The starting design is an antibody Fv that sits against a helix-turn-helix DNA binding domain protein.

Target sequence: MNVYSPSVTTDATLSDIRERAEQITRDILALYQCVRDAKDNGYSYNELGNATGFPRGTLQNVLVGKTPRFSVSEDFFD

Starting design: VH: QVQLVQSGAEVKKPGASVKVSCKAFGYTFTSYYLHWVRQAPGQGLEWVGWINPKSGNTRYAQKFQGRVTMTRDTSISTAYMELSRLRSDDTAVYYCARLDGPENDLFASWGQGTMVTVSS VL: DIQMTQSPSSVSASVGDRVTIACQASQYIYNFVNWYQQRPGKAPQLLIYKASTLQSGVPSRFSGSGSGTDFTLTINSLQPEDFATYYCQQYEDYPFTFGGGTKLEIK

Computed backbone of the complex, before any changes:
């Protein structure tokens, strides 16, 4: 008998990490779209900067349709 | 080309209201905010507010809140600014303009201005 | 409100001169500054946006610089048609505010 049944248990941790990363990526992209929509609805650069905590360069990149790398800051909640 | 054409000069008494019009040509009227800016004789420029012609949403500088109303008629590509309870220090040239440049620098255009004189 | 303090209030210069006009914001506004030219009896016209970007059709003798709170408009090799009043304007936050103006007189 030469049938081999490979184990599939080694990917569970990596699958969970990937699922979390994918959800965070979708949420970040949705946030960027919220910012673009808010600018189109008349919010100022200052108002959006305060709401997002983005550096102005990041904010400007988002507003021209780019998807800059998202940075996490624990100070955001302060 | 982009052009904003305003209504003619107005003379008003204190306590009256004035309504200035601004007709847009050469661009999609509903795609860009219209701003109102005034200039008293011999003085600098003062922002009054904006209207989003697509939604009708407005934002006013606080000193005009309660006295200014901005509206539009999208069927004739025309914006309006009405200022009520006029007083002598409202005497100014009133401009409509596309001032905001959301990365789109080809759209900064001003109307020719409308002189509003408030005198007893 | 963000105050824009513009200096000088007037300047007299000769054709061919270099003129510099300053504008200072009361708080940090990054590069969200426009510069306008207003000829007597006319509406303002945009010269420069984002502090340093020249509007299409504006002569290259005009330039803008600065970021943060301190901004300048420079006119190199002044021409007779440059007789006008110049205004800075911030658009970082509402209400949008303008400098007090600089009247440029040509000798």
């Amino acid at each position: 008998m030469n049938v081999y049944s490979p184990s599939v248990t080694t990917d569970a941790t990596l699958s969970d990490i990937r699922e979390r990363a994918e959800q965070i990526t979708r949420d970040i992209l949705a946030l960027y779209q919220c910012v673009r929509d808010a600018k189109d609805n008349g919010y100022s650069y200052n108002e959006l900067g305060n709401a997002t905590g983005f550096p102005r360069g990041t904010l400007q990149n988002v507003l021209v349709g780019k998807t800059p790398r998202f940075s996490v800051s624990e100070d955001f909640f302060d | 080309q982009v052009q904003l054409v305003q209504s003619g000069a107005e003379v008003k008494k204190p306590g009256a209201s004035v309504k200035v019009s601004c007709k847009a040509f050469g661009y999609t009227f509903t795609s860009y905010y219209l701003h109102w800016v005034r200039q008293a004789p011999g003085q600098g420029l003062e922002w009054v507010g904006w209207i989003n012609p697509k939604s009708g949403n407005t934002r006013y500088a606080q000193k005009f809140q309660g006295r200014v109303t901005m509206t539009r008629d999208t069927s004739i590509s025309t914006a309006y600014m009405e200022l009520s309870r006029l007083r002598s220090d409202d005497t100014a040239v009133y401009y409509c303009a596309r001032l905001d440049g959301p990365e789109n620098d080809l759209f900064a255009s001003w109307g020719q201005g409308t002189m509003v004189t408030v005198s007893s | 409100d963000i105050q824009m303090t513009q200096s000088p209030s007037s300047v007299s210069a000769s054709v061919g001169d270099r003129v510099t006009i300053a504008c200072q914001a009361s708080q940090y506004i990054y590069n969200f500054v426009n510069w306008y030219q207003q000829r007597p009896g006319k509406a303002p016209q945009l010269l420069i946006y984002k502090a340093s970007t020249l509007q299409s059709g504006v002569p290259s003798r005009f330039s803008g610089s600065g970021s943060g709170t301190d901004f300048t408009l420079t006119i190199n090799s002044l021409q007779p048609e440059d007789f006008a009043t110049y205004y800075c304007q911030q658009y970082e936050d509402y209400p949008f505010t303008f400098g007090g103006g600089t009247k440029l007189e040509i000798k």

Every structure and outcome described here comes from computation, and none from experiment. Residues are numbered sequentially along each chain, without a standard antibody scheme.

The heavy chain covers the end of a target helix and the loop that follows. Heavy Tyr33 lies against target Asp40, Asn41 and Gly42, and heavy Trp50 also meets Gly42. Heavy Arg59 pairs with target Glu47, while heavy Glu103 reaches Tyr45 and Val64. Light residues 91 to 94, in CDR-L3, follow the target from Gly42 to Asn46 and also reach Arg56. Light Tyr30 and Phe32, in CDR-L1, gather around that same arginine.

The first variant changes light glutamate 92 to aspartate. The glutamate forms a salt bridge with target Arg56, rests against Asn46 and shares a backbone hydrogen bond with it. This variant scores level with the parent sequence, which stays in place. The shorter acid gives up the packing but keeps both polar links, probably the more important part.

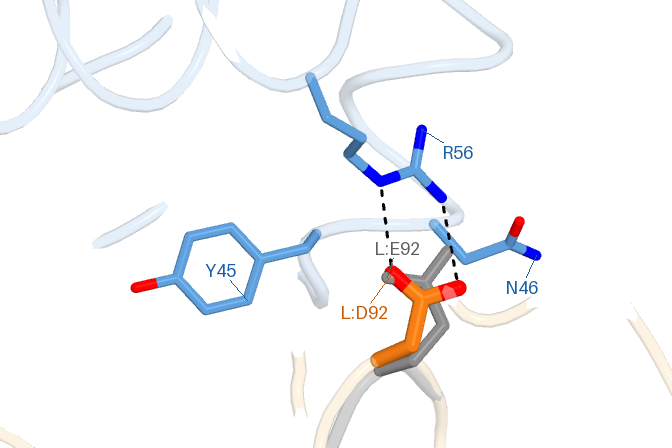
Light glutamate 92 to aspartate, with the old side chain in gray, the new one in orange, and target Tyr45, Asn46 and Arg56 in blue. Throughout, dashed lines are the polar contacts of just the one model drawn; a bond that most other predictions lack is treated as absent in the text.

Next comes light tyrosine 94 to threonine. The tyrosine hydrogen-bonds to the backbone of target Gly42 and leans on Ser44. The result scores far below the parent sequence, and no reliable pose emerges. Threonine also has a hydroxyl, but is likely too short to reach the target loop.

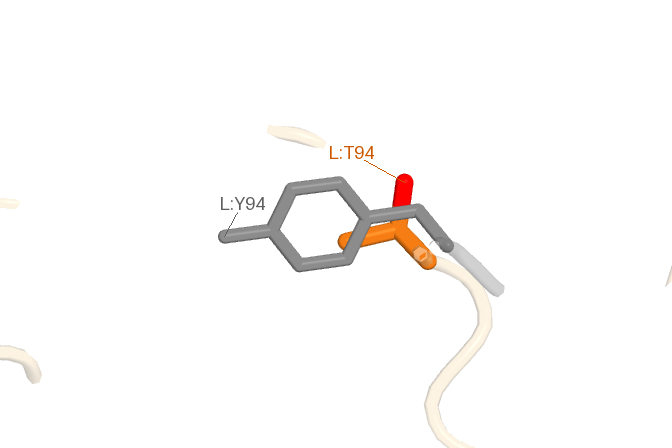
Light tyrosine 94 to threonine, with the parent laid onto the variant's pose.

Two light substitutions then come together, tyrosine 30 to arginine and tyrosine 91 to isoleucine. These rings touch target Arg56 and Tyr45, respectively. The pair scores far below the parent sequence, leaving the antibody's placement uncertain. The new arginine may repel Arg56, and isoleucine may fit Tyr45 poorly, but the effects cannot be separated.

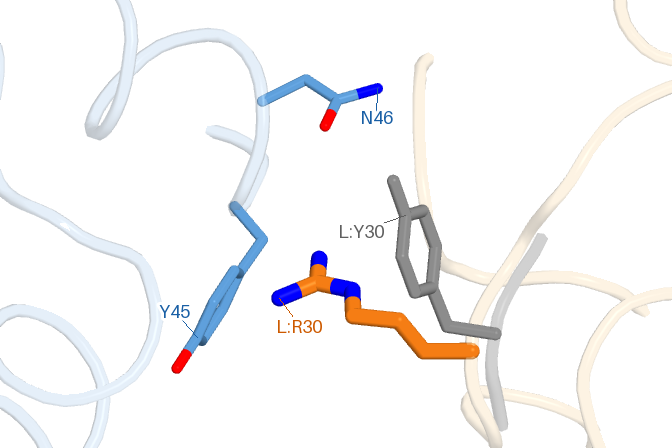
Light tyrosine 30 to arginine, with target Tyr45 and Asn46 and the parent overlaid on the new pose.

Heavy arginine 59 to leucine is paired with light glutamate 92 to arginine. The original residues form salt bridges with target Glu47 and Arg56, respectively. Scoring far below the parent sequence, this variant has no dependable pose. Charge is a plausible cause, since neither bridge can form and a positive side chain would now face Arg56.

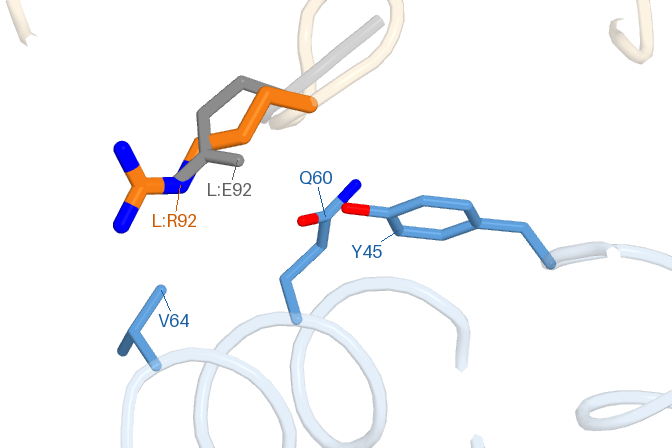
Light glutamate 92 to arginine, with target Tyr45, Gln60 and Val64 and the parent overlaid on the new pose.

Light phenylalanine 32 to histidine alters a ring nestled among target Tyr45, Arg56 and Gln60. It scores about even with the parent sequence and is not kept. Histidine still touches Tyr45, loses Arg56 and hydrogen-bonds to Gln60, so a polar gain seems to offset the lost packing.

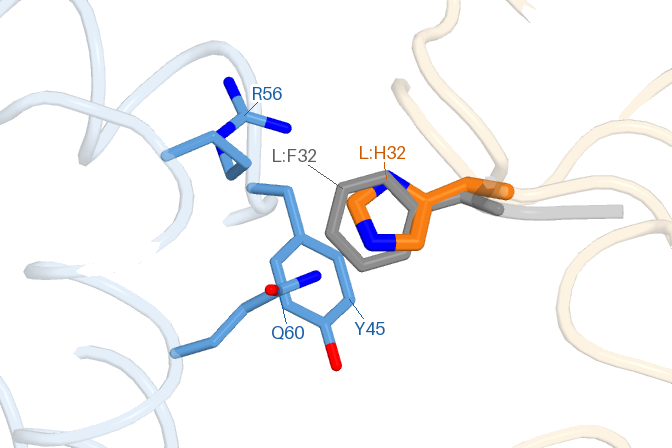
Light phenylalanine 32 to histidine beside target Tyr45, Arg56 and Gln60.

Another variant combines light tyrosine 30 to tryptophan with light tyrosine 94 to glutamine. The first tyrosine meets target Arg56, the second Gly42 and Ser44. The combination scores far below the parent sequence and cannot be placed with confidence. Given the threonine result, losing light Tyr94 is the likelier cause, though the bulky tryptophan may contribute.

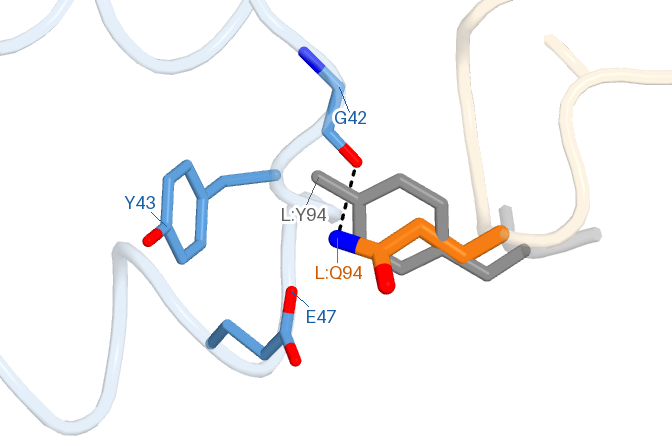
Light tyrosine 94 to glutamine, with target Gly42, Tyr43 and Glu47 and the parent overlaid on the new pose.

Heavy proline 102 to leucine accompanies light tyrosine 30 to aspartate. The proline has no consistent target contact, while the tyrosine lies against Arg56. The variant scores on a par with the parent sequence, which is retained. Heavy Leu102 finds no lasting partner, and light Asp30 still touches Arg56. Light Asn31 gains a hydrogen bond to target Gln60 and light Glu92 a backbone bond to Tyr45, but light Phe32 loses Arg56. These shifts may cancel.

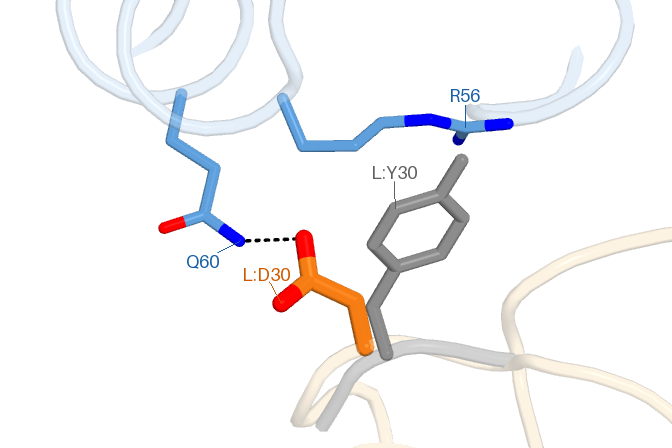
Light tyrosine 30 to aspartate near target Arg56 and Gln60.

Heavy tyrosine 33 to phenylalanine concerns a residue that covers target Asp40, Asn41 and Gly42 and hydrogen-bonds to their backbone. This variant scores above the parent sequence and takes its place. The ring keeps its packing without the hydrogen bonds, so the contacts alone do not explain the gain. Perhaps stripping water from the hydroxyl costs more than its bonds return.

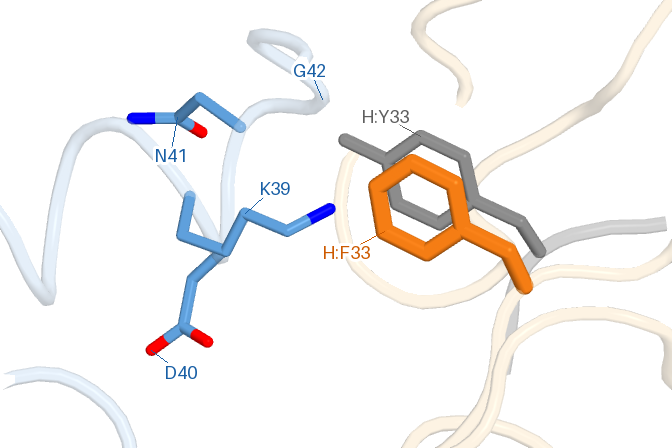
Heavy tyrosine 33 to phenylalanine beside target Lys39, Asp40, Asn41 and Gly42.

Light phenylalanine 32 to leucine now joins light glutamate 92 to aspartate. The ring touches target Tyr45, Arg56 and Gln60, and the acid engages Asn46 and Arg56. Together they score above the parent sequence, and both are carried forward. Leucine packs against Tyr45 and Arg56, while aspartate keeps the salt bridge and makes backbone hydrogen bonds with both Tyr45 and Asn46. Aspartate alone was neutral in the starting design, so the gain may come from leucine or from two smaller side chains settling in together.

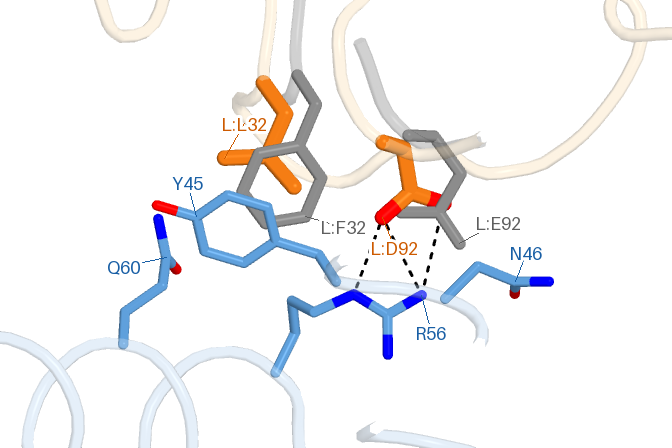
Light phenylalanine 32 to leucine and glutamate 92 to aspartate, with target Tyr45, Asn46, Arg56 and Gln60.

The next substitution is light aspartate 93 to glutamine. The aspartate hydrogen-bonds to target Ser44 and Asn46 and rests on Asn46, close to the like-charged Glu47. Glutamine scores far below the parent sequence. It keeps the packing but neither hydrogen bond, suggesting that those bonds outweigh any relief from charge repulsion.

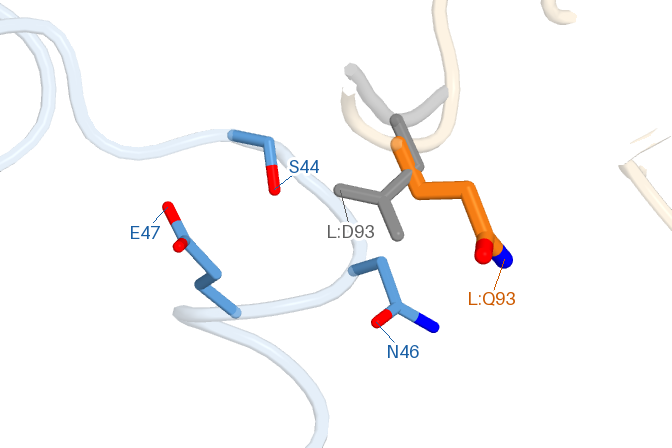
Light aspartate 93 to glutamine near target Ser44, Asn46 and Glu47.

Heavy asparagine 104 to glycine comes with light tyrosine 30 to serine. The asparagine has no stable contact with the target, and the tyrosine leans on Arg56. Scoring above the parent sequence, this variant becomes the new parent. Serine still touches Arg56 and glycine gains no partner, so the contacts offer little explanation. Less bulk in CDR-L1 or more backbone freedom in CDR-H3 could help.

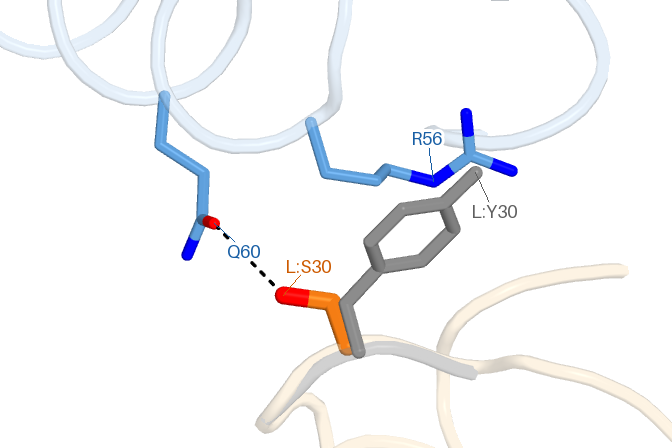
Light tyrosine 30 to serine near target Arg56 and Gln60.

Heavy arginine 59 to tyrosine is then tried with light serine 30 to aspartate. The arginine bridges to target Glu47, and the serine meets Arg56. The result scores far below the parent sequence, with no trustworthy pose. Since an earlier variant tolerates light Asp30, suspicion falls mainly on removing the salt bridge.

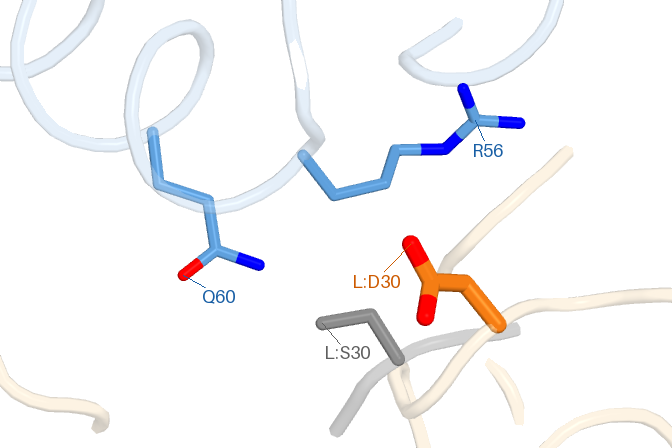
Light serine 30 to aspartate, with target Arg56 and Gln60.

Light tyrosine 91 to asparagine and light aspartate 92 to tyrosine change two neighbours. The tyrosine rests on target Tyr45, while the aspartate pairs with Arg56 and bonds to the backbone of Tyr45 and Asn46. This variant scores below the parent sequence. Light Tyr92 keeps the backbone bonds, packs against both residues and adds a hydrogen bond to Asn46, and light Tyr28 replaces Ser30 against Arg56. However, the salt bridge disappears and light Asn91 has no steady partner, losses that apparently outweigh the additions.

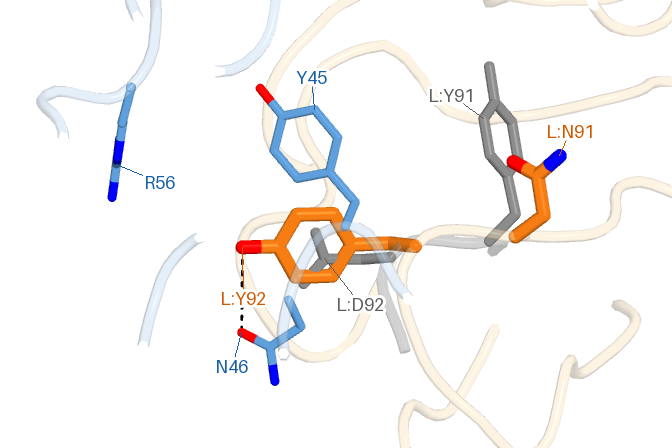
Light tyrosine 91 to asparagine and aspartate 92 to tyrosine, with target Tyr45, Asn46 and Arg56.

Further along that loop, light aspartate 93 to histidine is combined with light tyrosine 94 to glutamine. Between them, the original residues hydrogen-bond to target Gly42, Ser44 and Asn46. The pair scores far below the parent sequence and yields no convincing pose. Disruption of that polar network is the likely reason, in line with earlier results at both positions.

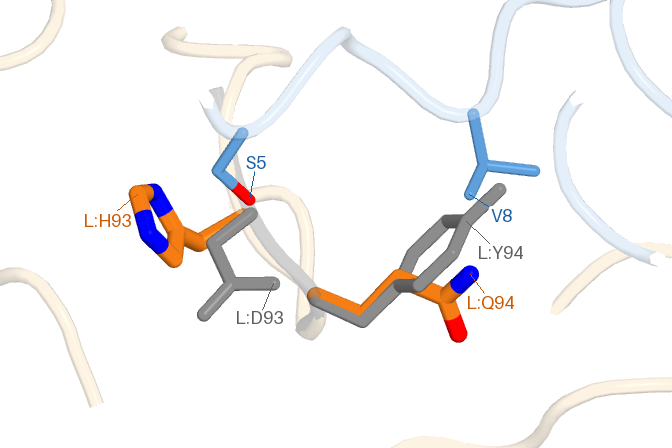
Light aspartate 93 to histidine and tyrosine 94 to glutamine, with target Ser5 and Val8 and the parent overlaid on the new pose.

Light leucine 32 to valine and light tyrosine 91 to tryptophan alter two residues that press on target Tyr45. This variant scores far below the parent sequence. Tryptophan keeps that contact, but valine only grazes Tyr45 and Gln60, and heavy Phe33 loses target Asp40. Shrinking one side chain while enlarging the other may tilt the antibody.

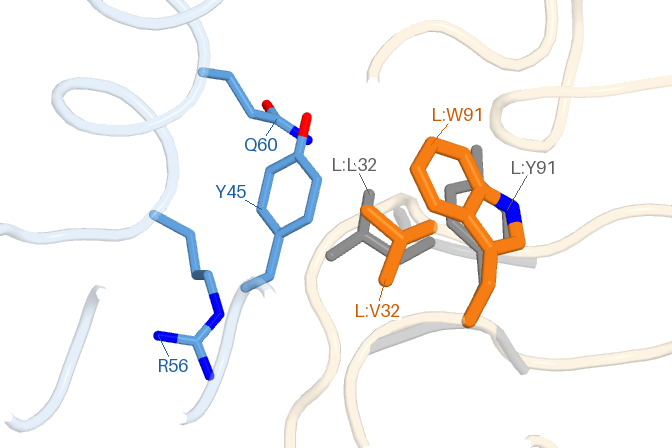
Light leucine 32 to valine and tyrosine 91 to tryptophan, with target Tyr45, Arg56 and Gln60.

The best design overall carries heavy Phe33 and Gly104 with light Ser30, Leu32 and Asp92. It scores far above the starting design, and its interface is predicted with moderate confidence.

Final design: VH: QVQLVQSGAEVKKPGASVKVSCKAFGYTFTSYFLHWVRQAPGQGLEWVGWINPKSGNTRYAQKFQGRVTMTRDTSISTAYMELSRLRSDDTAVYYCARLDGPEGDLFASWGQGTMVTVSS VL: DIQMTQSPSSVSASVGDRVTIACQASQYISNLVNWYQQRPGKAPQLLIYKASTLQSGVPSRFSGSGSGTDFTLTINSLQPEDFATYYCQQYDDYPFTFGGGTKLEIK

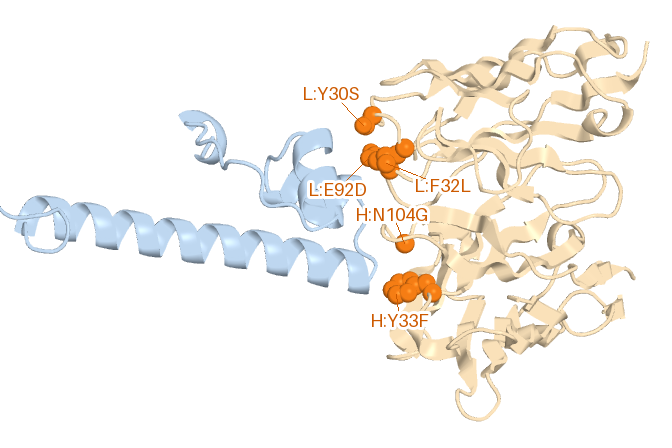
The final complex, with the target in pale blue, the antibody in pale orange and the side chains that differ from the start as orange spheres.

Against this target, the predictions favor a precisely fitted CDR-L3. That means light Tyr94 at target Gly42 and Ser44, light Asp93 hydrogen-bonding to Ser44 and Asn46, and an acid at light 92 facing Arg56. They also favor light Tyr91 and a medium-sized residue such as light Leu32 against target Tyr45. On the heavy chain, they prefer Arg59 opposite target Glu47 and phenylalanine at 33 over Asp40 to Gly42. Light 30 can be small and polar.

The predictions argue against replacing light Asp93 or Tyr94, the clearest warnings because single substitutions support them. The paired substitutions suggest also avoiding the loss of either salt bridge, positive charge near target Arg56, and reshaping the fit around target Tyr45 at light 91.